Designing an antibody against PilF

The binder covers a largely helical surface of the Tfp pilus assembly protein PilF, where aromatic and aliphatic side chains lie among charged and polar ones. It is an antibody Fv with two chains, VH and VL.

Target sequence: MPKPGTEGSSVHRKLPKVKRVQTDDERVDEDLKVAKFYMRDDNLPGAYLRAQDAVKTQPDYSAAHYALAEIAQKMKKKDEAIAEFQTYLKLDPDGERAKEAHKALDQLK

Starting design: VH: EVQLVESGGGLVKPGGSLKLSCAASGFTISDYFMSWVRQTPEKRLEWVAMISNDGDSTYYPDSVKGRFTISRDNAKNTLYLQMSSLRSEDTAMYYCARIGLPLNFDYWGQGTLVTVSA VL: DIQMTQSPASQSASLGESVTITCLASQTINNFLAWYQQKPGKSPQLLIYAADNLEDGVPSRFSGSGSGTKFSFKISSLQAEDFVSYYCQQSASSPLTFGGGTKLEIK

Co-folded model of the target and the binder:
Amino acid sequence: MPKPGTEGSSVHRKLPKVKRVQTDDERVDEDLKVAKFYMRDDNLPGAYLRAQDAVKTQPDYSAAHYALAEIAQKMKKKDEAIAEFQTYLKLDPDGERAKEAHKALDQLK
Amino acid sequence: EVQLVESGGGLVKPGGSLKLSCAASGFTISDYFMSWVRQTPEKRLEWVAMISNDGDSTYYPDSVKGRFTISRDNAKNTLYLQMSSLRSEDTAMYYCARIGLPLNFDYWGQGTLVTVSA
Amino acid sequence: DIQMTQSPASQSASLGESVTITCLASQTINNFLAWYQQKPGKSPQLLIYAADNLEDGVPSRFSGSGSGTKFSFKISSLQAEDFVSYYCQQSASSPLTFGGGTKLEIK
């Protein structure tokens, strides 16, 4: 299956009429975009379910753990938020959100 | 086969209390957010409660907040709804429902009827 | 809260015809809309999720479309078992809310 946005689909070439299977990268990207939409509307259950799916789909992807940590923190799930921020820092100690993760951990005691 | 079977409905006076149960089989409820949805005599559908898969988070609309408590016993594969301070407008068929992605109700039980009348 | 305005409240049609049911959301819900069928004496059943995705086992004569605030549900080539009630439901914002329903009756 070609990746999304890739040129040169199945050539001369009809795209399949049936729904194709998402790759793990595509699924996680969708999960995190949808979680952000849900967070904007303060729909914490929706955001949490999508961030959980992202982490389960790609447990080594640091951005998924950060997203789940932020959502868990807003939901007052203190232990989960701590664990997920710590996992983010383990995976990406110099990541774009590392300073924010450290600050969040300090605030969570 | 996925099944959700509600019980505990009945006739109750205003101000009264009632506890509903939902026995799940064919899947493990600890993997899912679960919900209660009710249908009024006028056939309107209203979401009334949702609980996270681990039970730590609960959500309610303003119409029942403070009066209804959703809970779960994952070891027994069972969902509950404790209703208190019941009002005539709470009269409805109460359905247990499983939450899917994206926050839709992908399996429903048969319902249990709650009638609140003087 | 997001209000879901479903129309029509009732609709008559004949076997083999097509019908369209509409839901309007009071604010954008992206594609976070589901459609349910409810047969008399039974609980609702999910037909369509995310506006246009058929749940497994749902006949292809059912379809959904729309995004943002306006959504349509269409049944092509009506069968006898289709003359029941239908509901939309938004999942973009808490509280989760349903349309008022459409009862489809055979002419």
């Amino acid at each position: 299956m070609p990746k999304p946005g890739t040129e040169g689909s199945s050539v001369h070439r009809k795209l399949p009429k049936v729904k194709r299977v998402q790759t793990d990268d595509e699924r996680v990207d969708e999960d995190l975009k949808v979680a952000k939409f849900y967070m904007r509307d303060d729909n914490l259950p929706g955001a949490y379910l999508r961030a959980q799916d992202a982490v389960k789909t790609q447990p080594d992807y640091s951005a998924a753990h950060y997203a789940l940590a932020e959502i868990a923190q807003k939901m007052k799930k203190k232990d989960e938020a701590i664990a997920e921020f710590q996992t983010y820092l383990k995976l990406d100690p110099d990541g774009e959100r590392a300073k924010e993760a450290h600050k969040a951990l300090d605030q969570l005691k | 086969e996925v099944q959700l079977v509600e019980s505990g409905g009945g006739l109750v006076k205003p101000g009264g209390s009632l506890k509903l149960s939902c026995a799940a089989s064919g899947f493990t409820i600890s993997d899912y957010f679960m919900s209660w949805v009710r249908q009024t005599p006028e056939k309107r559908l209203e979401w009334v409660a949702m609980i996270s898969n681990d039970g730590d988070s609960t959500y309610y609309p303003d119409s029942v907040k403070g009066r209804f408590t959703i809970s779960r016993d994952n070891a027994k594969n069972t969902l509950y709804l404790q209703m208190s301070s019941l009002r005539s407008e709470d009269t409805a068929m109460y359905y247990c429902a499983r939450i899917g992605l994206p926050l839709n109700f992908d399996y429903w039980g048969q319902g249990t009827l709650v009638t609140v009348s003087a | 809260d997001i209000q879901m305005t479903q129309s029509p409240a009732s609709q008559s049609a004949s076997l083999g015809e097509s019908v369209t049911i509409t839901c309007l959301a009071s604010q954008t819900i992206n594609n976070f809309l589901a459609w349910y069928q409810q047969k008399p004496g039974k609980s609702p059943q999910l037909l369509i999720y995310a506006a246009d995705n058929l749940e497994d086992g749902v006949p292809s004569r059912f379809s959904g479309s729309g995004s943002g605030t306006k959504f349509s549900f269409k049944i092509s080539s009506l069968q006898a078992e289709d003359f029941v009630s239908y509901y939309c439901q938004q999942s973009a914002s808490s509280p989760l809310t349903f349309g008022g329903g459409t009862k489809l009756e055979i002419k």

The structures and the effects on binding all come from computer predictions, with nothing measured in a laboratory. Numbering runs sequentially along each chain, without an antibody numbering scheme. Binder residues carry VH or VL, and all others belong to the target.

At the start, VH gathers hydrophobic side chains around Pro45 and Leu49, while VH Asp54 forms a salt bridge with Lys77. VL Phe32 rests against Val34, Phe37 and Tyr38. Each design is made from the running best and compared with it.

1. Q: What does VH Pro102Asp/VL Asn30Ser do to the starting design?

A: Predicted affinity rises sharply, making this the running best. In CDR-H3, VH Pro102 only grazes Tyr38 and Arg50, whereas aspartate forms a salt bridge with Arg50. VL residue 30 touches Phe37 either way, and VH Leu101 loses contact with Leu49. The charge pair is the likely benefit, though neither change is tested alone.

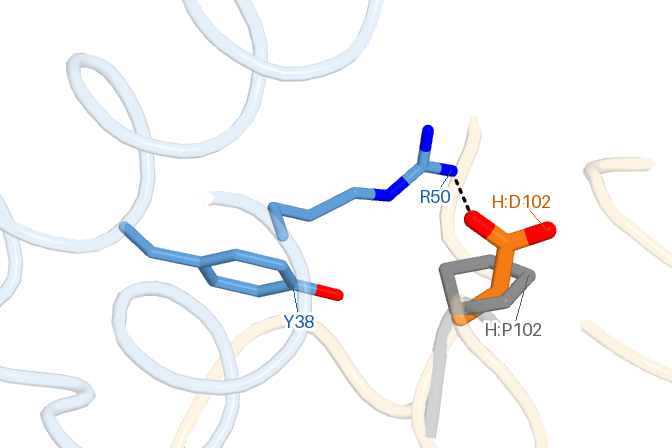
VH Pro102Asp beside Tyr38 and Arg50, with the old binder overlaid on the new pose, the old side chain gray, the new one orange and target residues blue. In every panel, a dashed line is a polar contact in that particular model; a bond that most other predictions lack is treated as absent in the text.

2. Q: How does VH Phe33Tyr/Leu101Trp fare?

A: It is far inferior by the score and is dropped. VH Phe33 normally lies against Pro45, Tyr48 and Leu49, and VH Leu101 against Asp53. The variant has no reliable predicted pose, so crowding by either larger side chain is only a guess.

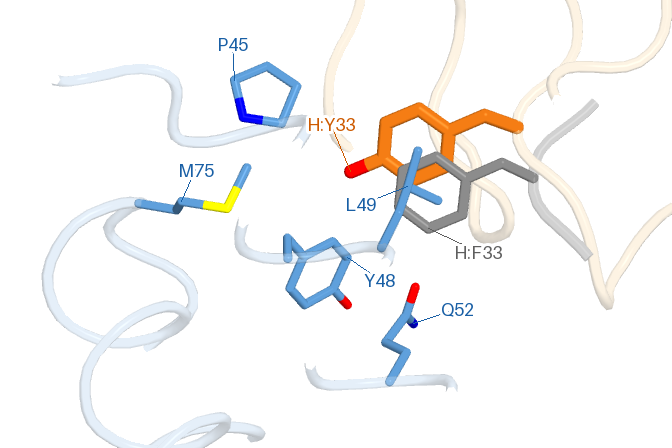
VH Phe33Tyr with Pro45, Tyr48 and Leu49.

3. Q: What follows from VH Ser57His/VL Ser30Ile?

A: Predicted affinity falls steeply, and the running best stands. VH Ser57 sits at the fringe of Met75 and Lys77, while VL Ser30 meets Phe37. Both replacements add bulk, but the complex is too uncertain to show which matters.

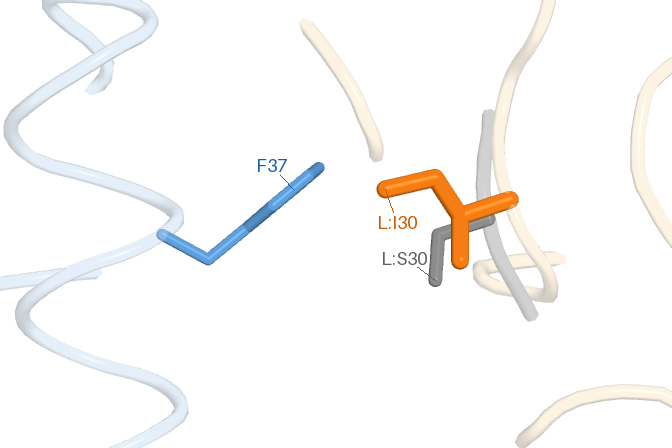
VL Ser30Ile near Phe37, with the variant overlaid on the earlier design's pose.

4. Q: What about VH Leu103Tyr?

A: This change is computed to be unfavorable and is not kept. Leucine contacts Gly46 and Leu49; tyrosine keeps Leu49 but trades Gly46 for Asn43 and Pro45. VH Asp102 also ends up near the like-charged Glu30. The ring may fit less snugly over the glycine.

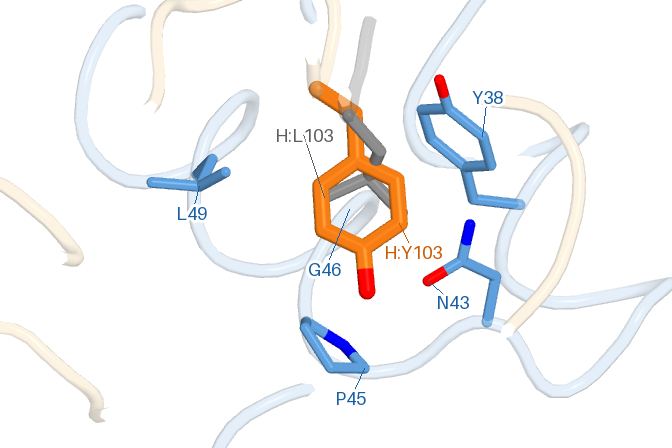
VH Leu103Tyr with Asn43, Pro45, Gly46 and Leu49.

5. Q: How does VH Tyr59Ile/Leu103Lys compare?

A: It is expected to reduce affinity greatly and is set aside. The original residues cover Pro45, Gly46 and Leu49, and the variant cannot be placed with confidence. Losing a ring or putting a charge on this nonpolar patch could each be costly.

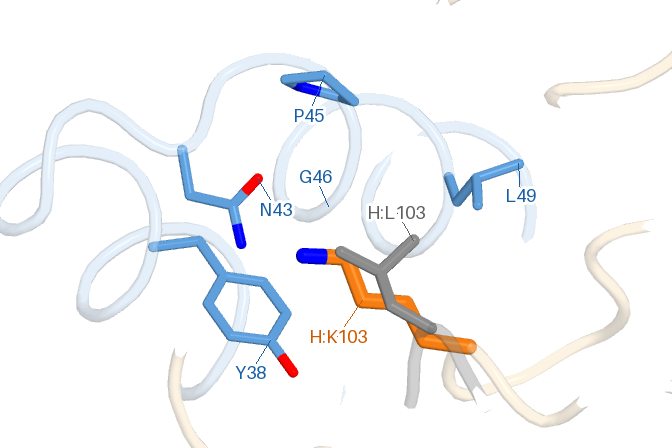
VH Leu103Lys with Pro45, Gly46 and Leu49.

6. Q: What is the effect of VH Leu101Tyr/VL Asp56Pro?

A: Predicted affinity falls, so neither change stays. Where leucine simply touches Asp53, tyrosine hydrogen-bonds to Asp31 and Asp53 and lies against Arg50. However, proline removes the salt bridge from VL Asp56 to Lys19, the pose shifts, and VH Asp56 loses its bridge to Lys77. These losses may outweigh the new bonds.

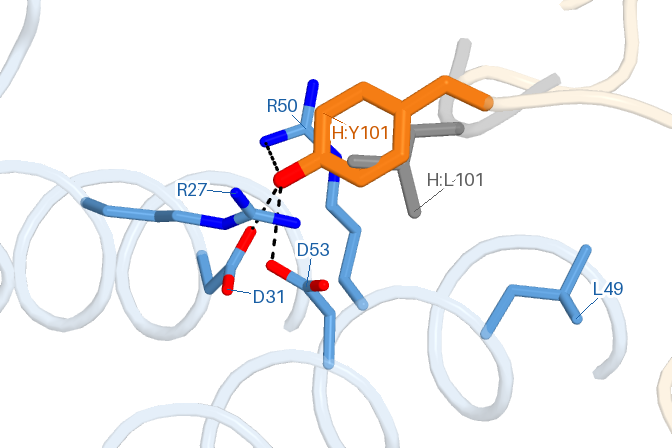
VH Leu101Tyr with Asp31, Arg50 and Asp53.

7. Q: What happens with VH Asn53Gln?

A: The design is superior by the score and becomes the running best. This CDR-H2 asparagine hardly reaches Tyr48 and Gln52, but glutamine, one carbon longer, hydrogen-bonds to Gln52. The extra reach probably helps. VH Leu101 also regains Leu49, VL Ala92 meets Phe37, and VH Asp54 is no longer near the like-charged Glu80.

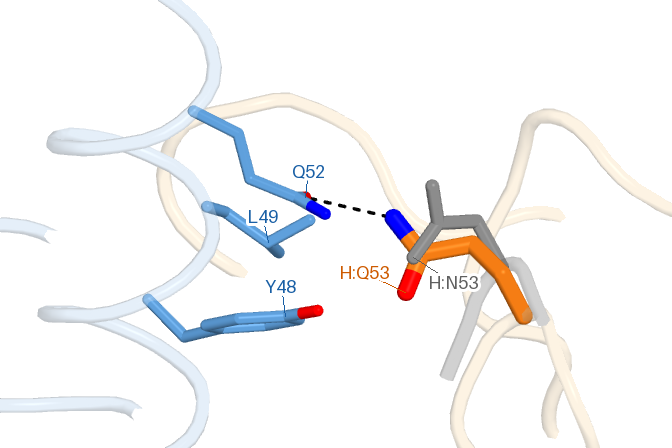
VH Asn53Gln with Tyr48 and Gln52.

8. Q: Where does VL Leu54Ile/Ser91Asp lead?

A: The pair is computed to be strongly unfavorable and is discarded. VL Leu54 has no lasting target contact, while VL Ser91 hydrogen-bonds through its backbone to Tyr38. Adding a charge at that contact is the likelier problem, but no dependable pose is available to confirm it.

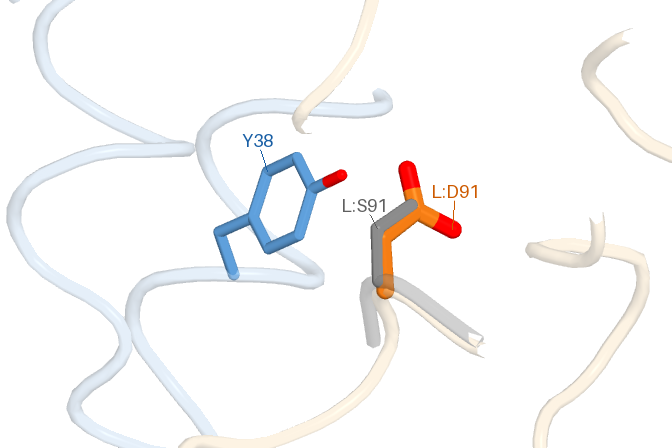
VL Ser91Asp near Tyr38, with the variant overlaid on the earlier design's pose.

9. Q: How does VH Ser57Asn turn out?

A: It is expected to enhance affinity and is carried forward. Serine merely brushes Met75 and Lys77. Asparagine rests on Met75 and hydrogen-bonds to both its backbone and Lys77. An amide can donate and accept hydrogen bonds, which seems to suit this spot despite the loss of the VH Asp56 salt bridge to Lys77.

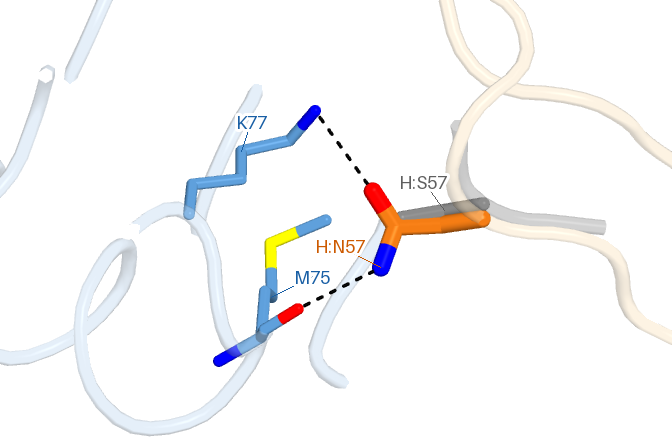
VH Ser57Asn with Met75 and Lys77.

10. Q: What does VH Tyr59Met do?

A: Predicted affinity drops, and tyrosine stays. Both side chains touch Pro45, so the contacts do not explain the difference. A flat aromatic ring may cover proline better than a flexible chain does.

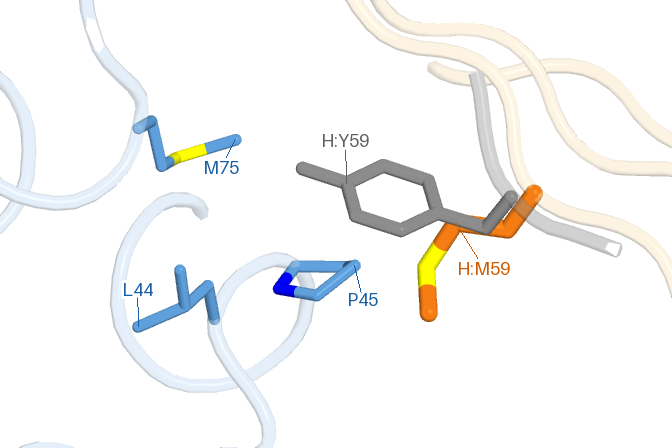
VH Tyr59Met with Pro45.

11. Q: What comes of VH Ser52Asp?

A: The score is essentially unchanged, and the change is not adopted. Aspartate turns a marginal contact with Lys77 into a salt bridge, but VH Asn57 loses its Lys77 hydrogen bond and its packing against Met75. The two positions appear to compete for one lysine.

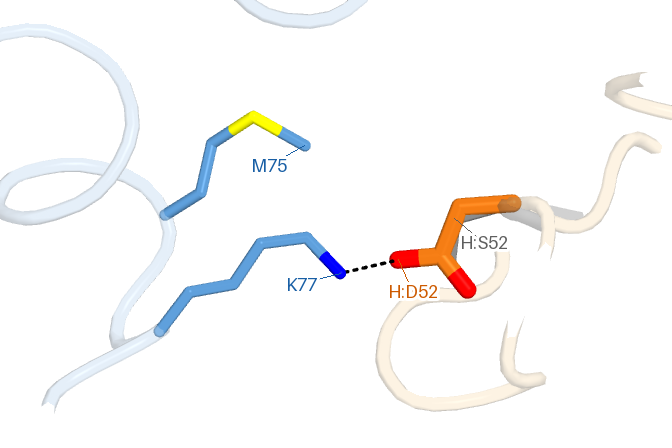
VH Ser52Asp with Met75 and Lys77.

12. Q: How about VH Phe33Trp/VL Ser91Arg?

A: This design is much inferior by the score, leaving the running best in place. Tryptophan keeps phenylalanine's partners, Pro45, Tyr48 and Leu49, and adds Met75. The backbone hydrogen bond of VL residue 91 moves from Tyr38 to Asn43, and VH Asp102 loses its own backbone bond to Tyr38. Either bulky replacement might disturb the fit.

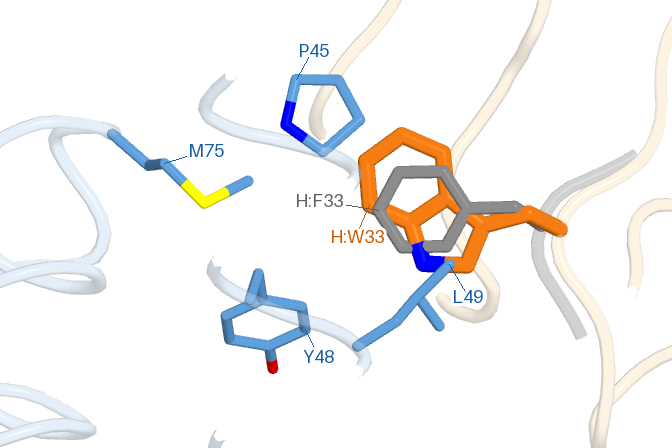
VH Phe33Trp with Pro45, Tyr48, Leu49 and Met75.

13. Q: What results from VH Gly100Glu/VL Ala92Lys?

A: Predicted affinity rises, and both changes join the running best. VH residue 100 stays at the edge of Leu49. In CDR-L3, lysine retains alanine's backbone bond to Asn43 and adds packing and a salt bridge with Asp41. The backbone bonds from VH Asp102 and VL Ser91 to Tyr38 go, but the VH Asp102 side chain now hydrogen-bonds to Tyr38 and lies against it. The lysine plausibly contributes most, though it is not tested alone.

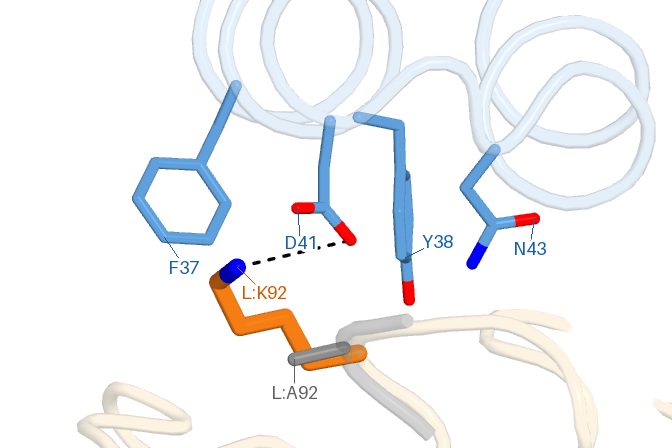
VL Ala92Lys with Asp41 and Asn43.

14. Q: How does VL Ser30Val/Asn53Glu perform?

A: Predicted affinity holds about level, and the pair is left out. VL Ser30 by now has no steady contact, and valine reaches Phe37. Glutamate gives up asparagine's hydrogen bond and packing with Lys19 and, despite its opposite charge, forms no salt bridge. Gain and loss may cancel.

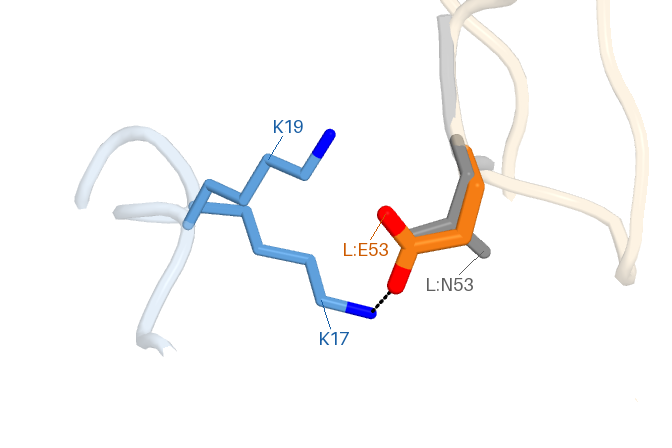
VL Asn53Glu with Lys17 and Lys19.

15. Q: What does VL Phe32Val/Ser91Gln bring?

A: It is computed to be roughly neutral, so the running best remains. Valine keeps Phe37 and Tyr38 but loses phenylalanine's contact with Val34. Glutamine preserves the backbone bond that VL Ser91 now makes to Asn43. In this combination, the Val34 contact seems dispensable.

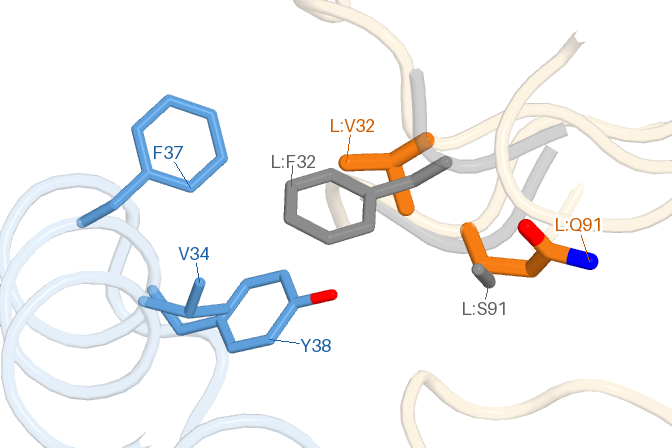
VL Phe32Val/Ser91Gln with Val34, Phe37 and Tyr38.

The best design overall is design 13, carrying VH Asn53Gln/Ser57Asn/Gly100Glu/Pro102Asp and VL Asn30Ser/Ala92Lys. Its interface is confidently modelled, and its predicted affinity is far above that of the start.

Final design: VH: EVQLVESGGGLVKPGGSLKLSCAASGFTISDYFMSWVRQTPEKRLEWVAMISQDGDNTYYPDSVKGRFTISRDNAKNTLYLQMSSLRSEDTAMYYCARIELDLNFDYWGQGTLVTVSA VL: DIQMTQSPASQSASLGESVTITCLASQTISNFLAWYQQKPGKSPQLLIYAADNLEDGVPSRFSGSGSGTKFSFKISSLQAEDFVSYYCQQSKSSPLTFGGGTKLEIK

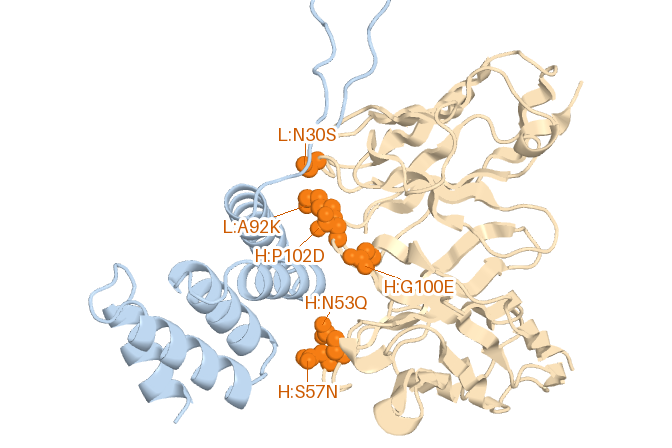
The whole final complex, with the target pale blue, the binder pale orange and side chains that differ from the start as orange spheres.

For this target, the predictions favor a hydrophobic core ringed by well-matched polar partners. VH Phe33, Met50, Tyr59, Leu101 and Leu103 cover the patch around Pro45 and Leu49, with tyrosine preferred to methionine at VH 59 and leucine to tyrosine at VH 103. A nonpolar side chain at VL 32 covers Phe37 and Tyr38.

Around that core, they favor acids at VH 102 and VH 54 for Arg50 and Lys77, and lysine at VL 92 for Asp41. Amides suit VH 53 for Gln52, VH 57 for Met75 and Lys77, and VL 53 for Lys19.

Larger rings at VH 33 or VH 101, lysine at VH 103 and a charge at VL 91 look best avoided, although each appears only alongside another change. A further acid for Lys77 at VH 52 brings no predicted gain, probably because it displaces contacts already in place.